Student: The target is a glyoxalase-related protein from Deinococcus, possibly just one domain of it, and the binder is a nanobody.

Target sequence: MNSDPQSVRDVKARARAIHDELKRQGHADVAYGNCLHQVAVQDGYRNWHTYSAKLRADAGLSKVKRTA

Starting nanobody: QVQLVESGGGLVQAGGSLRLSCTASGRTSSLLSMAWFRQAPGKERDRVSAILWFGSSTWYHDSVKGRFTISRDNAKNTVYLQMNSLKPEDTAVYYCAALLATPEGGGGSKRYWGQGTQVTVSS

Where is the site?

Tutor: On a mostly helical face, including the target's Ile18, Glu21, Leu22, Gln25, Gln38 and Gln42, plus a loop carrying Gly26, His27 and Val30. Numbering is sequential along each chain, without an antibody scheme. All structures and outcomes here are computed predictions about the interface, not measurements.

Student: Taking each variant against the running best, what do the nanobody swaps L32Y, S57G and R111L do to binding?

Tutor: Predicted binding weakens. Tyr32 in CDR1 gains a hydrogen bond to the target's Gln42, but Gly57 gives up one to its His27, and Leu111 cannot keep arginine's salt bridge with its Glu21. The pose also shifts, and the blame can't be divided among the swaps.

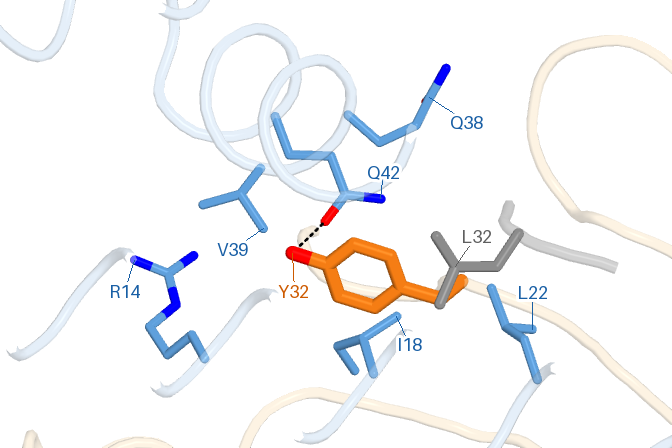
L32Y near the target's Ile18, Gln38 and Gln42, with the old side chain gray, the new one orange and target residues blue. In every panel, a dashed line is a polar contact in that particular model; the text follows the consensus of the predictions, so the two can differ.

Student: Is L52G likely to hurt the interaction?

Tutor: Yes, badly: the prediction no longer places the nanobody reliably. Leu52 in CDR2 rests against the target's Leu22, His27 and Val30. Glycine has no side chain, so it presumably leaves that largely hydrophobic patch uncovered.

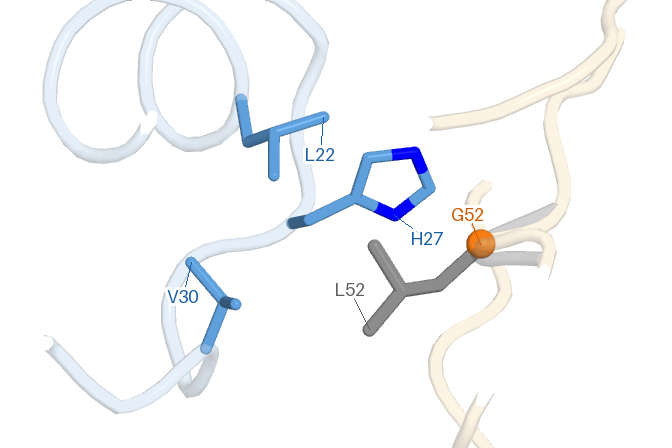
L52G overlaid on the earlier pose, beside the target's Leu22, His27 and Val30.

Student: Are F54N and W59E bad news?

Tutor: Yes, predicted binding suffers greatly, with no dependable pose. In CDR2, Phe54 covers the target's Leu22, Val30, Asn34 and Gln38, while Trp59 lies over its Gly26. Smaller polar replacements probably sacrifice the broad surfaces these rings provide.

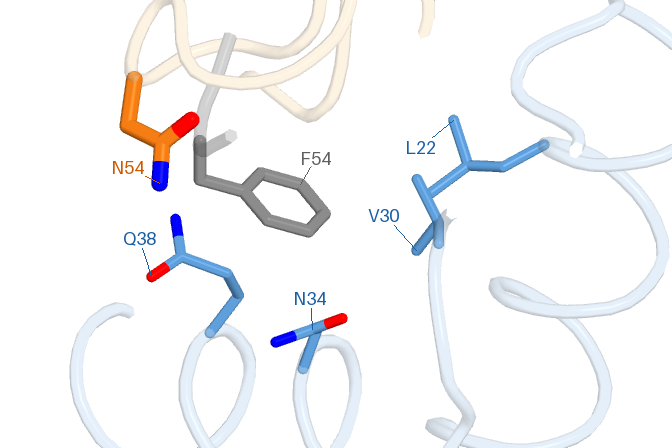
F54N with the target's Leu22, Val30, Asn34 and Gln38.

Student: Would A50L, L52F and G107A make it better or worse?

Tutor: Much worse, as modelled, and the pose becomes uncertain. The nanobody's Ala50 and Gly107 only graze the target, whereas Leu52 sits snugly against it. All three grow, so crowding is plausible, though no single swap is implicated.

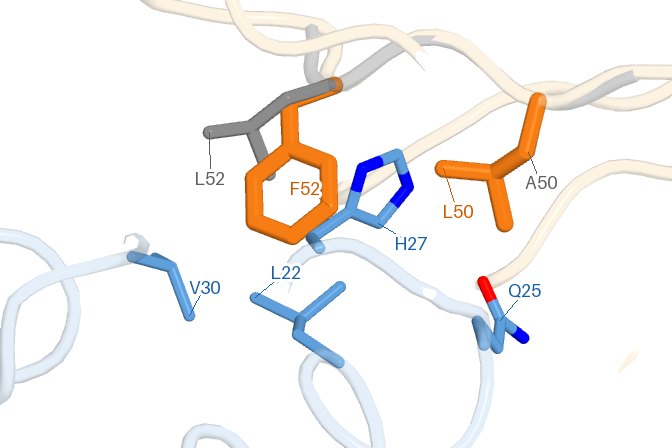
L52F and A50L overlaid on the earlier pose, near the target's Leu22, Gln25 and His27.

Student: What is the impact of E104Q, G105K and G107V?

Tutor: Predicted binding strengthens, making this the running best. In CDR3, position 105 has no steady contact as glycine, but lysine forms a salt bridge with the target's Asp10. The nanobody's Thr102 also gains a backbone hydrogen bond to the target's Arg14, while Gln104 and Val107 make only glancing contact. The charge pair is an appealing explanation, but the gain belongs to the trio.

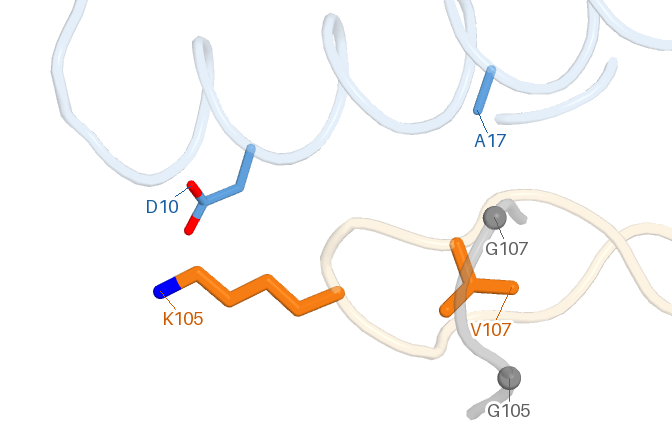
G107V and G105K with the target's Asp10 and Ala17.

Student: Should I expect L52N, K105D and V107G to hurt?

Tutor: Yes, expect a large loss, with no trustworthy pose. Asn52 puts a polar group where leucine meets the target's Leu22, and Asp105 replaces the partner of the target's Asp10 with a like charge. Either could be costly, and Gly107 may loosen the loop.

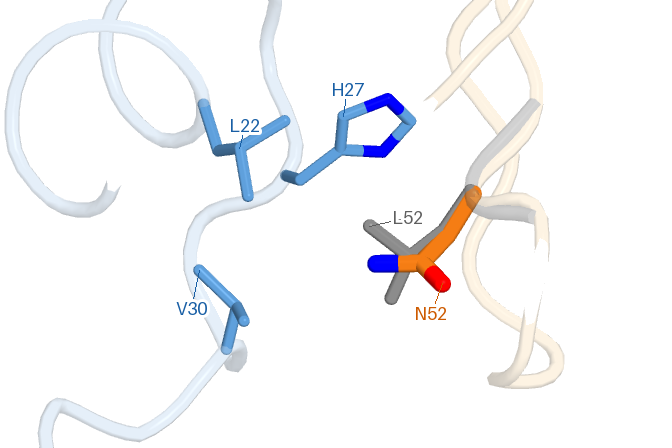
L52N overlaid on the earlier pose, facing the target's Leu22, His27 and Val30.

Student: Do R27L and S30L spell trouble?

Tutor: No, predicted binding rises, and both carry forward. In CDR1, Ser30 hydrogen-bonds to the target's Gln42. Leu30 bonds to it through the backbone and also nestles against the target's Gln38, Val41 and Gln42. Leu27 makes no lasting contact, where arginine only brushed the target, so the added packing is the likelier cause.

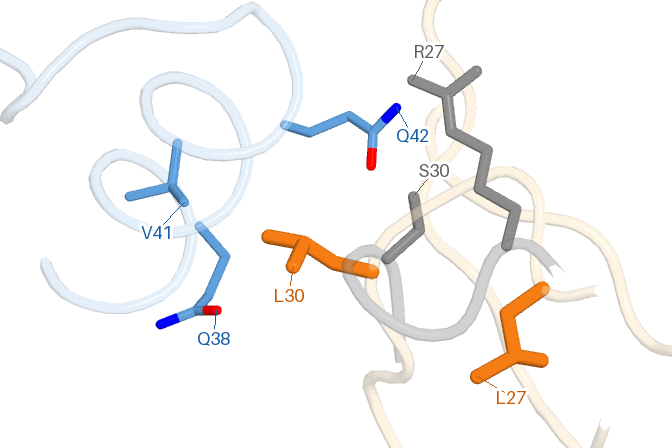
S30L and R27L with the target's Gln38, Val41 and Gln42.

Student: Better or worse with R111Q?

Tutor: Better in the prediction, so it joins the running best. CDR3's Arg111 forms a salt bridge with the target's Glu21, while Gln111 hydrogen-bonds to its Gln25 instead. Meanwhile the framework's Arg47 loses a bond to the backbone of the target's Arg24 and sits near that like charge. The contacts don't readily explain the gain, but the salt bridge appears dispensable.

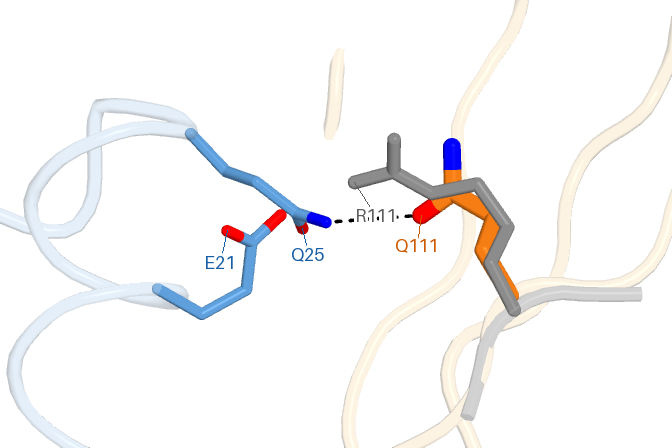
R111Q beside the target's Glu21 and Gln25.

Student: How do L32T, S57Y and L99F affect binding?

Tutor: Predicted binding drops sharply, and no convincing pose remains. The nanobody's Leu32 touches the target's Ile18 and Gln38, Ser57 bonds to its His27, and Leu99 in CDR3 meets its Glu21 and Leu22. Threonine may be too short, and the rings too bulky.

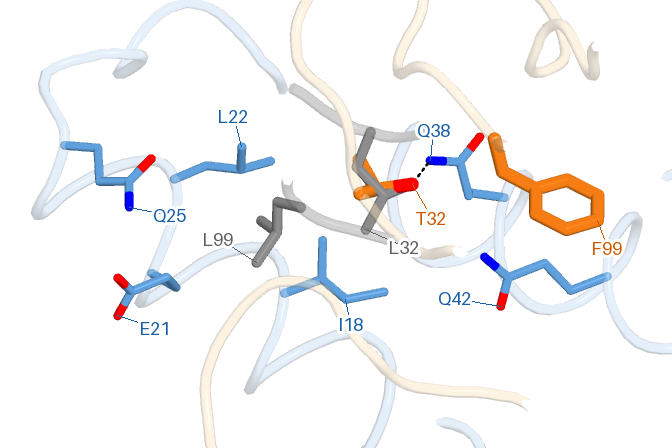
L32T and L99F near the target's Ile18, Glu21, Leu22 and Gln38.

Student: Are W59Q and V107Q likely to do harm?

Tutor: Yes, they are predicted to weaken binding. Gln59 still touches the target's Gly26, probably with less surface than tryptophan, and position 107 stays peripheral. The nanobody's Arg47 gains a bond to the backbone of the target's Gln25, but Lys105 loses its salt bridge with the target's Asp10, which may matter more.

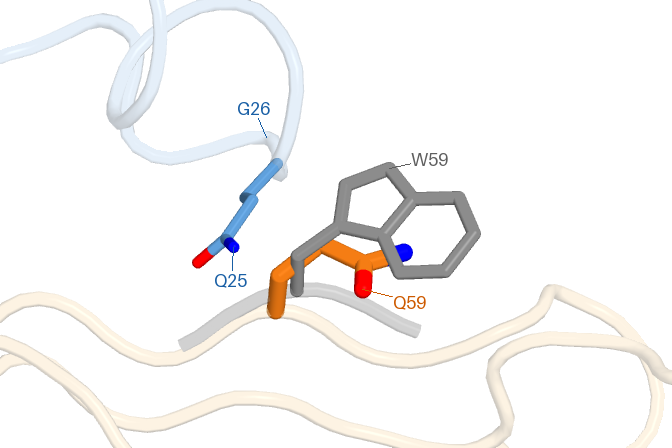
W59Q with the target's Gln25 and Gly26.

Student: Is G108I good news or bad?

Tutor: Very bad, by the prediction. CDR3's Gly108 skims the target's Arg14, Ala17 and Ile18. Isoleucine presses against that Ala17, but the nanobody loses Leu30's bond to the target's Gln42, Leu32's contact with its Gln38 and Ser33's bond to its Gln25. Bulk here seems to pry CDR1 away.

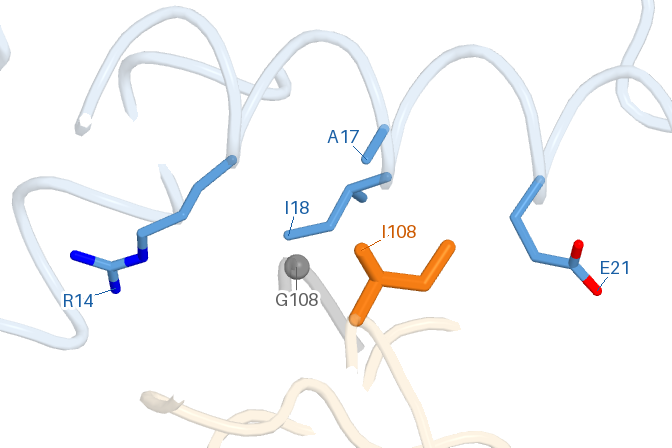
G108I near the target's Arg14, Ala17, Ile18 and Glu21.

Student: Would I51Q, F54Y and G108F improve or worsen it?

Tutor: The modelled binding is far worse. Position 51 in CDR2 stays marginal. Tyr54 makes a backbone hydrogen bond with the target's Asn34 but loses phenylalanine's contacts with its Leu22 and Val30. Phe108 leans on the target's Arg14 and Ala17, and CDR1 again loses contacts. That echoes G108I, though the other swaps may contribute.

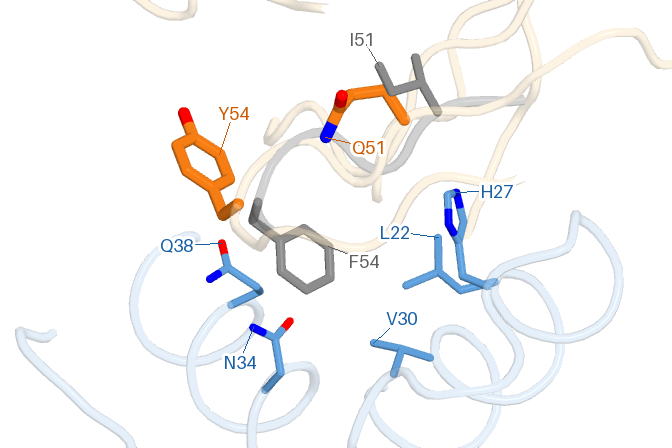
F54Y and I51Q with the target's Leu22, His27, Val30 and Asn34.

Student: What effect do L30F and L52S have?

Tutor: Predicted binding falls steeply, leaving the placement unresolved. Ser52 is probably too small and polar to cover the target's Leu22 and His27 as leucine does. Phe30 might fit poorly by the target's Val41, but changing position 52 could account for the loss alone.

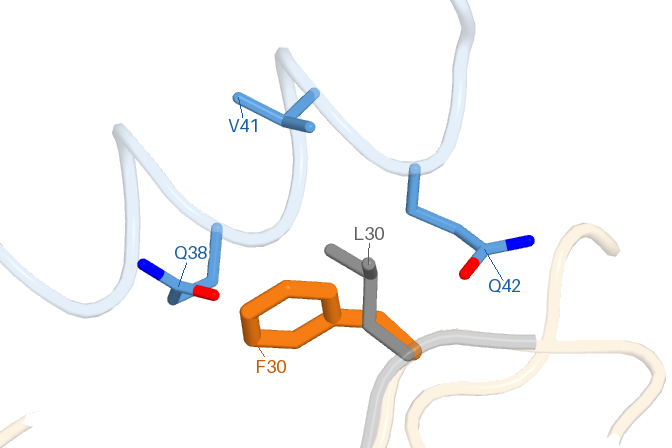
L30F overlaid on the earlier pose, beside the target's Gln38, Val41 and Gln42.

Student: Would S29T hurt the interaction?

Tutor: No, it is predicted to stay about the same. CDR1's Ser29 just brushes the target's Gln42, and threonine's extra methyl makes firmer contact without evident benefit. The running best keeps serine.

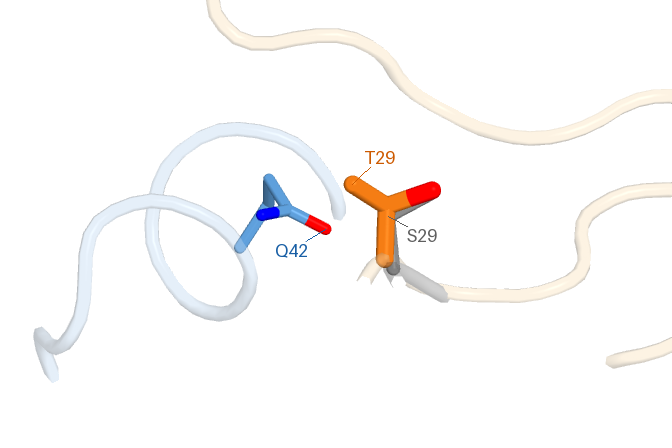
S29T next to the target's Gln42.

Student: Are L32V, L99A and A101P bad for binding?

Tutor: Yes, predicted binding suffers heavily, and the pose is unreliable. Shortening both leucines probably withdraws packing from the target's Ile18, Gln38, Glu21 and Leu22. The nanobody's Ala101 rests against the target's Gln42, and proline could distort CDR3 there.

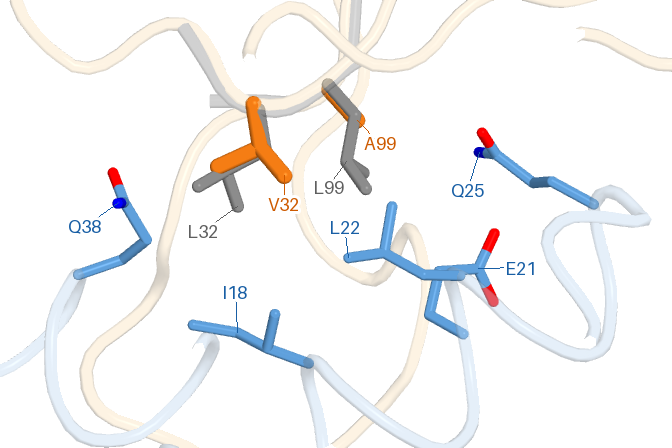
L32V and L99A overlaid on the earlier pose, near the target's Ile18, Glu21, Leu22 and Gln38.

Student: Better or worse with L52Y, S57I and V107D?

Tutor: Far worse in the model, which finds no secure placement. The nanobody's Leu52 and Ser57 both meet the target's His27. Tyrosine may crowd it, and isoleucine cannot reproduce serine's side-chain hydrogen bond. Asp107 adds charge at a marginal contact, with unclear effect.

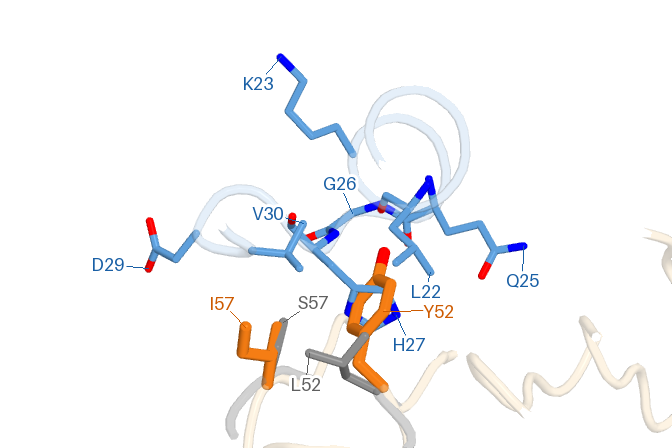
L52Y and S57I overlaid on the earlier pose, around the target's Leu22, His27 and Val30.

Student: What do S29A, L52I and A101V do?

Tutor: Predicted binding decreases greatly, again without a credible pose. Position 29 contributes little contact. Isoleucine branches closer to the backbone than Leu52 and may fit the target's Leu22 and His27 poorly, but Val101 could equally crowd its Gln42.

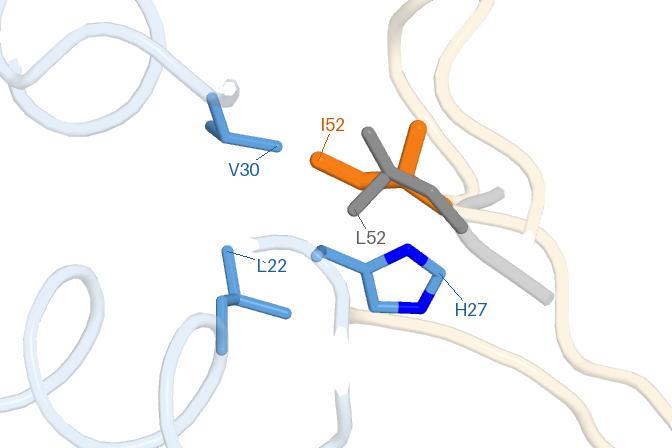
L52I with the target's Leu22, His27 and Val30.

Student: Are F54I, T102V and S109R likely to hurt?

Tutor: Yes, severely, with the predicted pose in doubt. Ile54 lacks the ring that spans the target's Leu22, Val30, Asn34 and Gln38. Val102 may disturb the loop where Thr102 bonds to the target's Arg14, and Arg109 adds bulk where serine skims its Ile18 and Glu21. Their shares can't be separated.

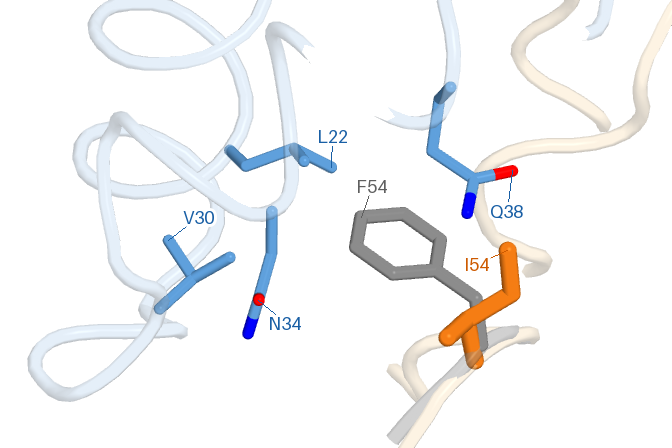
F54I overlaid on the earlier pose, with the target's Leu22, Val30, Asn34 and Gln38.

Student: Which design comes out best overall?

Tutor: The one carrying R27L, S30L, E104Q, G105K, G107V and R111Q. It is predicted to bind far better than the start, with a confidently modelled interface.

Final sequence: QVQLVESGGGLVQAGGSLRLSCTASGLTSLLLSMAWFRQAPGKERDRVSAILWFGSSTWYHDSVKGRFTISRDNAKNTVYLQMNSLKPEDTAVYYCAALLATPQKGVGSKQYWGQGTQVTVSS

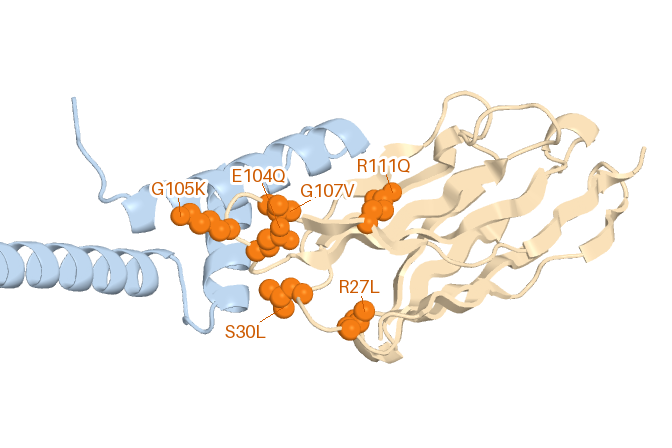
The final complex, with the target pale blue, the nanobody pale orange and side chains that differ from the start as orange spheres.

Student: So what does this target want from a binder?

Tutor: The predictions favor a fitted hydrophobic center: the nanobody's Leu52, Phe54 and Leu99 around the target's Leu22, Leu32 against its Ile18 and Gln38, Leu30 by its Val41, and Trp59 over its Gly26. Around that, they favor small polar Ser33 and Ser57 bonding to the target's His27, neutral Gln111 bonding to its Gln25, compact Ala101 by its Gln42, Thr102's backbone bond to its Arg14, and positive Lys105 facing its Asp10.

They argue against bulk at the nanobody's position 108 and against replacing Leu52, since every variant that changes it loses a reliable pose, although only glycine is tested alone. Variants altering Leu32, Phe54, Ser57, Trp59 or Leu99 also fare worse, but always with other swaps, so those preferences are less certain.